Biochemist: The target is an Ivy family c-type lysozyme inhibitor from Methylobacterium: MRTLLAALFLAATAGEAVAADVYLFDLLHRPDYKRAYSAMLKSNPALPKWVAAYSRTLNGPSQAAKDISADGETYLLADVCKVHDCMDHKLQVIFSPDGRQAWGRLYENGNISWIGRPSPGLRKAAEQIEF

The starting design is a 70-residue minibinder: MITLDELAALREEVSRNSDLDPEVERRLWRELERVVRRGGGAREFLRVYREIVRGLWAWPQRNVELWLAA

Predicted complex (target, then binder):
């Protein structure tokens, strides 16, 4: 998984430099990840306005994506928060190993909710990761 | 070549799209100013940016790169 992301980032040069971080912004420029993300958002009609706005702008504070392991598979977690309200408004997006599915973990003023229905194993692994 | 005026404008945009501790933000702009003053190019600039904000809630370096290219 990480090699594929590094290769995408390194398309202009040899694939030997692997130090680049990947962000949600980068993933959403890939058709498979964009499709998975869009499907995730459509599955929840009551999304916060700031989440919908990010879908259009792709601007917002983010951390580098990280791997999470669940049920013997490696998933990719990327995140974004609400500009000027980051402490209380955060979204984690988790992509399946093949990049064709996505689930969201939304933090809003102390309340945590899921967008989509991840497996119990993925849910448990994701819940170990701080917002 | 990145100018000091461009650095000031970028600082406004990064601040508007990031959530960084004040100490980190001050270090970031101090180090980026040093790159600009010694005539460093965009590649060196973005590398320094990325290293300081790695793992933090910052405007991703790709957004900064696109801004600089505009």
């Amino acid at each position: 998984m990480r090699t594929l992301l590094a290769a995408l980032f390194l398309a202009a040069t040899a694939g030997e430099a692997v130090a680049a971080d990947v962000y949600l912004f980068d993933l959403l420029h890939r058709p498979d990840y964009k499709r998975a993300y869009s499907a995730m958002l459509k599955s929840n009609p009551a999304l916060p306005k700031w989440v919908a706005a990010y879908s259009r702008t792709l601007n917002g504070p983010s951390q580098a994506a990280k791997d999470i392991s669940a049920d013997g598979e490696t998933y990719l977690l990327a995140d974004v928060c609400k500009v000027h309200d980051c402490m209380d408004h955060k979204l984690q997006v988790i992509f399946s190993p093949d990049g064709r599915q996505a689930w969201g973990r939304l933090y809003e003023n102390g309340n945590i909710s899921w967008i989509g229905r991840p497996s119990p194993g993925l849910r448990k692994a994701a819940e170990q990761i701080e917002f | 070549m990145i100018t000091l005026d461009e650095l000031a404008a970028l600082r406004e945009e990064v601040s508007r799209n990031s959530d960084l501790d004040p100490e980190v933000e001050r270090r970031l702009w101090r180090e980026l100013e040093r790159v600009v003053r010694r005539g460093g190019g965009a590649r060196e600039f973005l590398r320094v940016y990325r290293e300081i904000v790695r793992g933090l809630w910052a405007w991703p370096q790709r957004n900064v790169e696109l801004w600089l290219a505009a």

Where do they meet?

Structural biologist: The site spans the target's V18 to D21, Y23, F25 and D26, its loop from L58 to Q63, and a patch including D79 to C81, V83, H84, C86 and K90. All structures and binding effects here are model predictions, not experimental findings. Each trial edits the best design so far, the parent.

Biochemist: The first trial makes D19M and R62W. The binder's D19, in a loop, rests on the target's C86, and R62, in helix 4, on the target's F25. How does predicted affinity change?

Structural biologist: It falls, and the variant has no reliable pose. Both edits trade a charge for hydrophobic bulk, which may fit poorly, but their effects can't be separated.

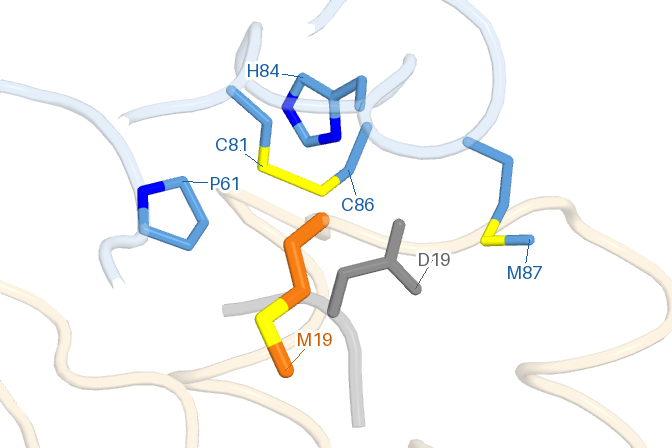
D19M near the target's P61, H84 and C86, with the old side chain gray, the new one orange and target residues blue. These views use one predicted model apiece and draw its polar contacts as dashes; the text follows the consensus of the predictions, so the two can differ.

Biochemist: Next are L56K and A58L, in a binder loop. L56 grazes the target's S62 and Q63, while A58 shares a backbone hydrogen bond with that serine. What happens to binding?

Structural biologist: It likely drops sharply, and the placement becomes uncertain. Backbone pairing requires a close approach, which leucine at 58 might obstruct, though the lysine could contribute.

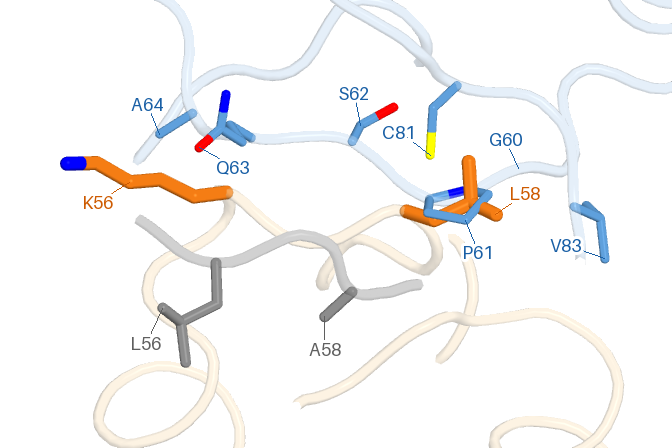
A58L and L56K laid onto the parent's pose, near the target's S62 and Q63.

Biochemist: The binder's W67, in helix 4, has no stable contact with the target. What does W67F do?

Structural biologist: It is predicted to weaken binding, leaving no dependable pose. The contacts don't explain why.

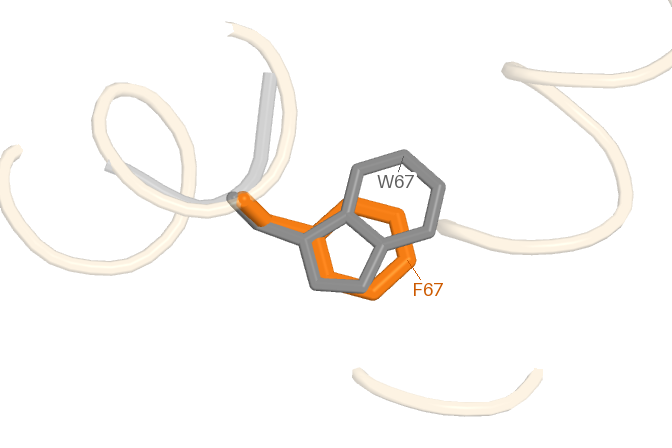
W67F laid onto the parent's pose, with no target residue close enough to draw.

Biochemist: R16, in the binder's helix 1, just brushes the target's V83 and H84. Describe the change in predicted affinity from R16M.

Structural biologist: It rises greatly, and this becomes the parent. Methionine brushes the same residues. An uncharged side chain may sit more comfortably beside valine and histidine, but no new contact accounts for the gain.

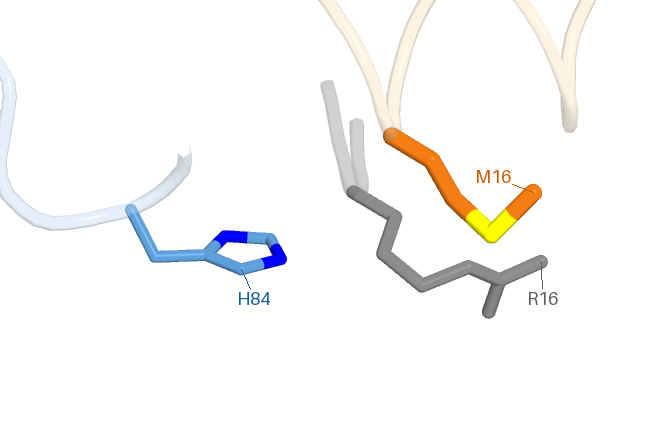
R16M beside the target's H84.

Biochemist: Now M16R, R47E and N63Q. M16 makes those light contacts, and R47, in helix 3, makes no lasting ones. N63, in helix 4, lies against the target's F25 and hydrogen-bonds to its N59. What happens to binding?

Structural biologist: It likely goes down a long way. R16 leans on the target's H84 with a backbone hydrogen bond, and E47 makes no steady contact. The binder's Q63 keeps the asparagine's contacts and adds a hydrogen bond to the target's L58 backbone, but the binder's L66 loses its contact with F25. Undoing R16M plausibly contributes to the fall.

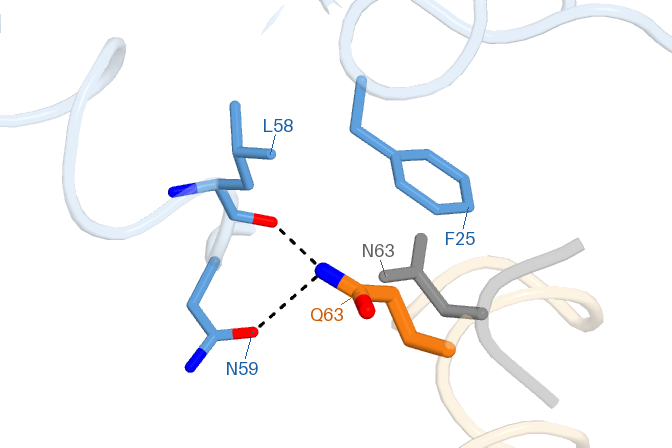
N63Q with the target's F25, L58 and N59.

Biochemist: The next trial pairs N63Q with E6R. The binder's N63 meets the target's F25 and N59, while E6, in helix 1, has no steady partner. What does the pair do?

Structural biologist: It is expected to strengthen binding, and both edits carry forward. R6 gains no contact. The binder's Q63 again touches F25 and hydrogen-bonds to N59 and the L58 backbone. Glutamine's extra methylene probably supplies the reach, although this trial can't apportion the credit.

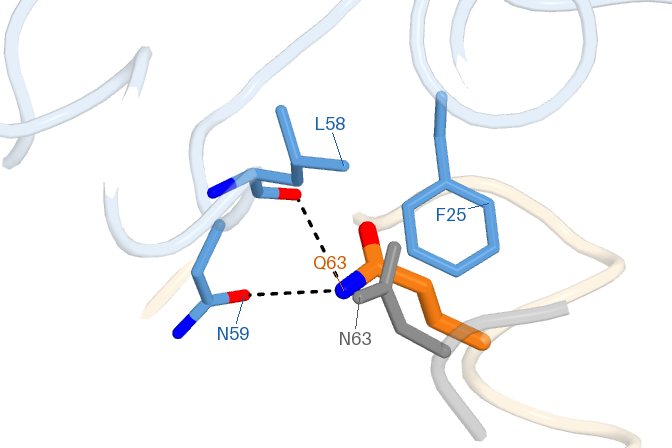
N63Q among the target's F25, L58 and N59.

Biochemist: D5E and R38E change the binder's helices 1 and 2, where neither old residue holds a target contact. How does predicted affinity respond?

Structural biologist: It falls. Neither glutamate engages the target, so contacts offer no explanation.

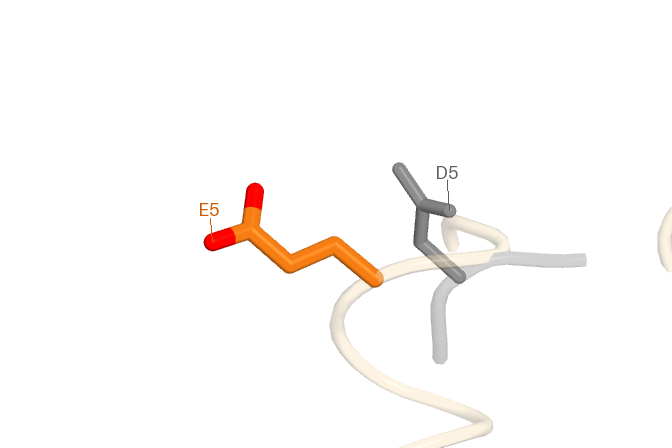
D5E, with no target residue near enough to show.

Biochemist: Then Q61N and E65Y, in helix 4. The binder's Q61 rests against the target's A20, and E65 has no regular partner. What happens to binding?

Structural biologist: It likely drops steeply, with no trustworthy pose. Asparagine may fall short of A20, or tyrosine may crowd its neighbors.

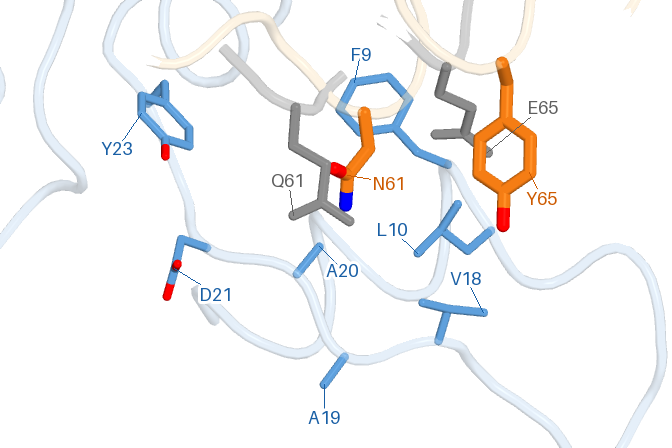
Q61N and E65Y laid onto the parent's pose, near the target's V18 to D21 and Y23.

Biochemist: R38E, L56K and W67F now come together. Of the old binder residues, only L56 touches the target, lightly, at S62 and Q63. What do they do to binding?

Structural biologist: They strengthen it in the prediction, and all three enter the parent. K56 grazes the same residues, while E38 and F67 remain uninvolved, so contacts don't explain the gain. Each edit appeared earlier in a losing variant, W67F by itself, which suggests their effects depend on the surrounding sequence.

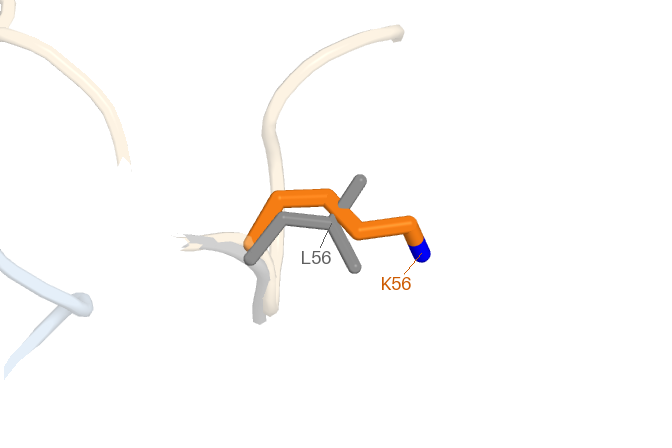
L56K, with no target residue close enough to draw.

Biochemist: The binder's Q63 touches the target's F25 and hydrogen-bonds to its L58 and N59. Describe the change in predicted affinity from Q63N.

Structural biologist: It falls heavily, and the pose becomes uncertain. This single edit shows that glutamine matters in this parent, probably because the shorter amide can't reach the L58 backbone.

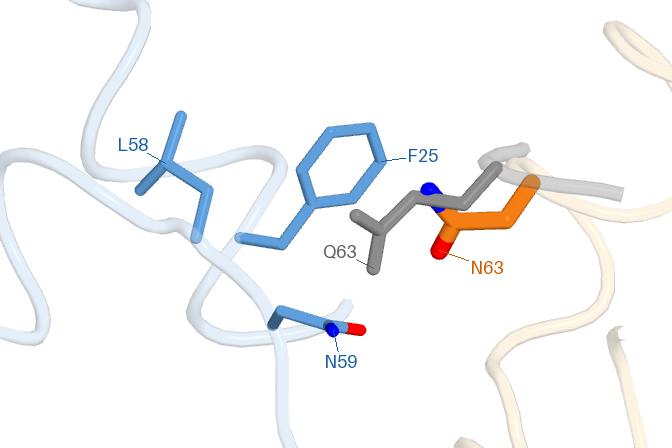
Q63N beside the target's F25, L58 and N59.

Biochemist: Next are N17M, P60T and Q63I. The binder's N17, in helix 1, contacts the target's N59, and its loop residue P60 sits on the target's Y23 and F25. Its Q63 has the same three partners. What happens to binding?

Structural biologist: It likely goes down severely, without a credible pose. Isoleucine can't form the amide's hydrogen bonds, threonine may loosen the loop, and methionine removes a polar group. Any of these could be responsible.

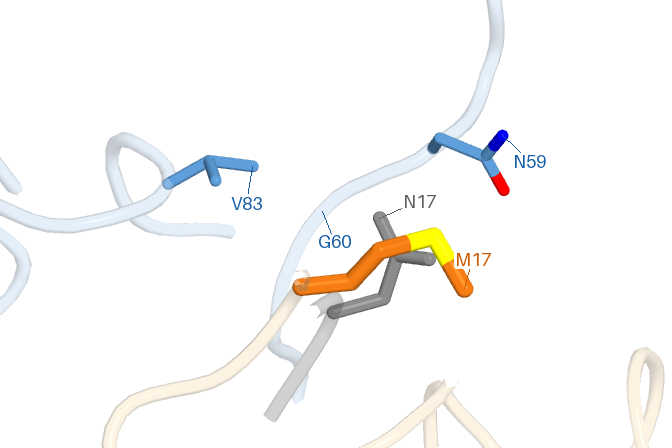
N17M laid onto the parent's pose, near the target's N59, G60 and V83.

Biochemist: What about N17D, R54V and Q63R? The binder's N17 meets the target's N59, and its Q63 meets F25, L58 and N59. Its loop residue R54, which began in a salt bridge with the target's D21, now only grazes it.

Structural biologist: They are predicted to weaken binding greatly, and no pose is convincing. Arginine may be too large for the glutamine's place, and it can't accept a hydrogen bond through its side chain. The other two charge changes could also matter.

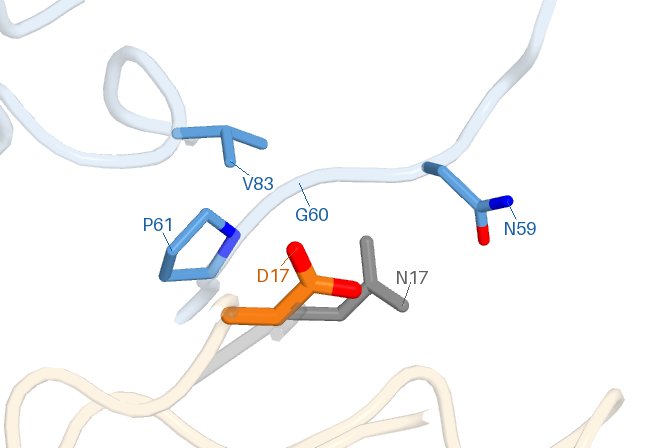
N17D laid onto the parent's pose, near the target's N59 to P61 and V83.

Biochemist: R50, in the binder's helix 3, lies on the target's A19 and forms a salt bridge with its D21. How does R50N change predicted affinity?

Structural biologist: It falls a long way. Asparagine hydrogen-bonds to the target's Y23 and loses both earlier contacts. It is probably too short to hold that stretch of loop.

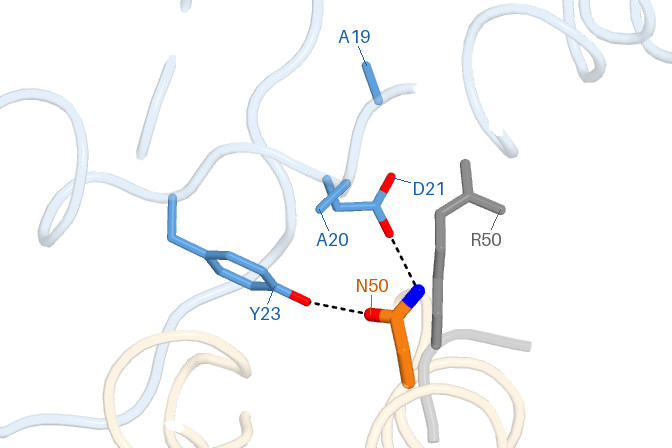
R50N with the target's A19, A20, D21 and Y23.

Biochemist: Now V53M and L66V. The binder's V53, in helix 3, skims the target's Y23, while L66, in helix 4, presses on its F25. What happens to binding?

Structural biologist: It likely declines sharply, and the placement is unreliable. Valine is shorter than leucine and less suited to helices, so it may uncover F25. Methionine might also crowd Y23.

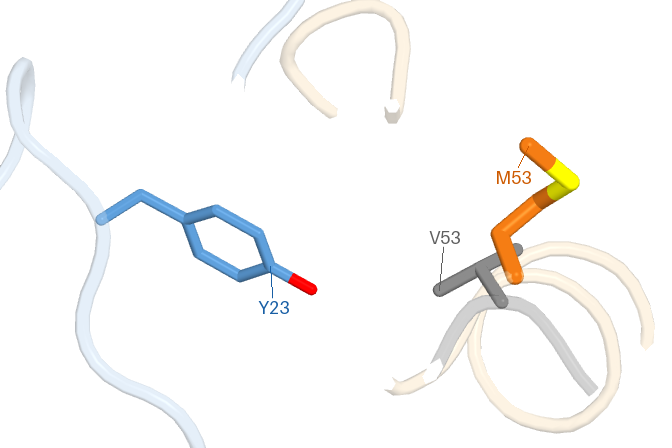
V53M beside the target's Y23.

Biochemist: The binder's R50 holds the target's A19 and D21, and its R62 lies against F25. What do R50Y and R62W do?

Structural biologist: They weaken predicted binding considerably, with no well-defined pose. Rigid rings may not fit where flexible arginines do, and tyrosine can't form the salt bridge. R62W has now appeared in two losing variants, though never alone.

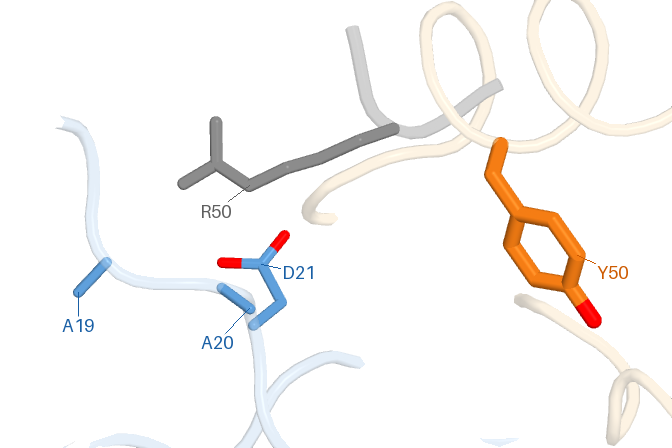
R50Y laid onto the parent's pose, near the target's A19, A20 and D21.

Biochemist: Take R47Q, R50Q and L66M. The binder's R47 has no steady contact, R50 engages the target's A19 and D21, and L66 covers its F25. Describe the change in predicted affinity.

Structural biologist: It holds about steady, so the parent stays. Q47 brushes the target's V18, and M66 still covers F25. Q50 hydrogen-bonds to the backbone of A19 and D21 and nestles against A20 and D21. A long polar side chain may therefore substitute for the salt bridge, unless the other edits mask a cost.

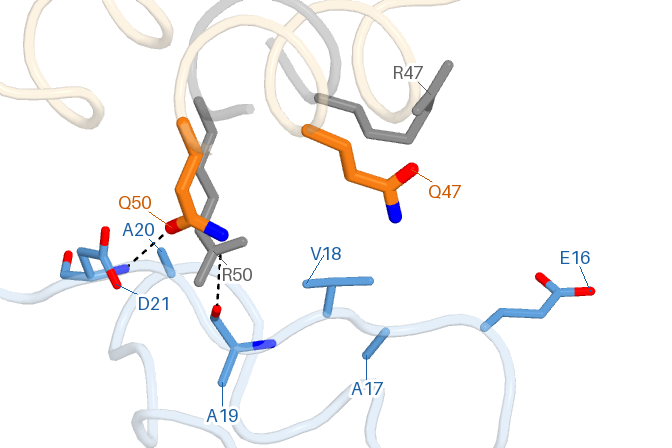
R50Q and R47Q beside the target's E16 to D21.

Biochemist: The binder's A58 pairs its backbone with the target's S62. What happens to binding in the A58Q variant?

Structural biologist: It likely plunges, leaving the pose in doubt. Together with the earlier leucine variant, this suggests there is little room for a larger side chain, polar or not.

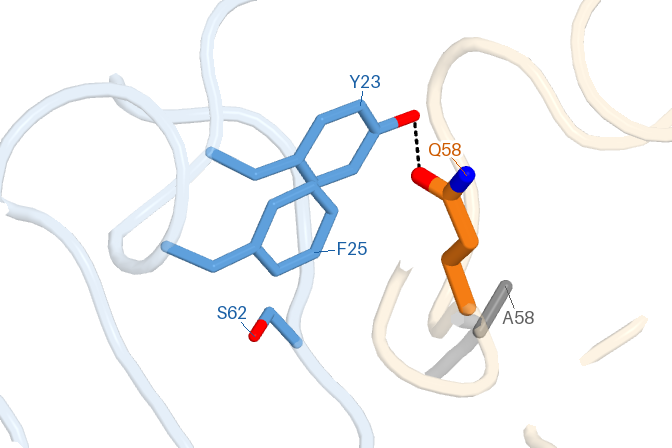
A58Q laid onto the parent's pose, near the target's Y23, F25 and S62.

Biochemist: Which design is best overall?

Structural biologist: The one from the ninth trial, carrying E6R, R16M, R38E, L56K, N63Q and W67F. It has a confidently modelled interface and is predicted to bind far better than the start.

Its sequence is: MITLDRLAALREEVSMNSDLDPEVERRLWRELERVVREGGGAREFLRVYREIVRGKWAWPQRQVELFLAA

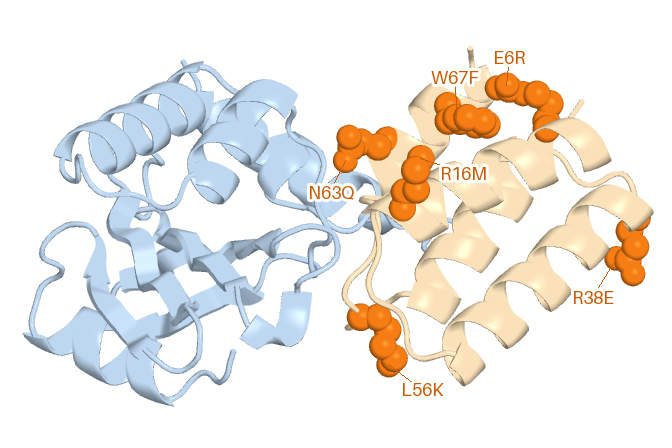
The final complex, with the target pale blue, the binder pale orange and side chains that differ from the start as orange spheres.

Biochemist: So what does this target want from a binder?

Structural biologist: The predictions favor a loop fitted closely against the target. The binder's W57, never edited, lies across the target's P61 to Q63, D79 to C81, C86 and K90. Beside it, a small alanine at 58 pairs with the target's S62, and W59 hydrogen-bonds to the target's N59.

The binder's P60, R62, Q63 and L66 surround the target's F25. Position 63 favors glutamine, whose amide reaches the target's L58 and N59, and 66 appears to suit leucine or methionine. Position 50 favors a long polar side chain toward the target's A19 and D21, either arginine or possibly glutamine. At 16, methionine is preferred to arginine.

The predictions argue against enlarging 58 or shortening 50 or 63 to asparagine and, less certainly, against aromatic rings at 50 and 62. Edits away from the interface also shift predicted binding, so they need judging in each new parent.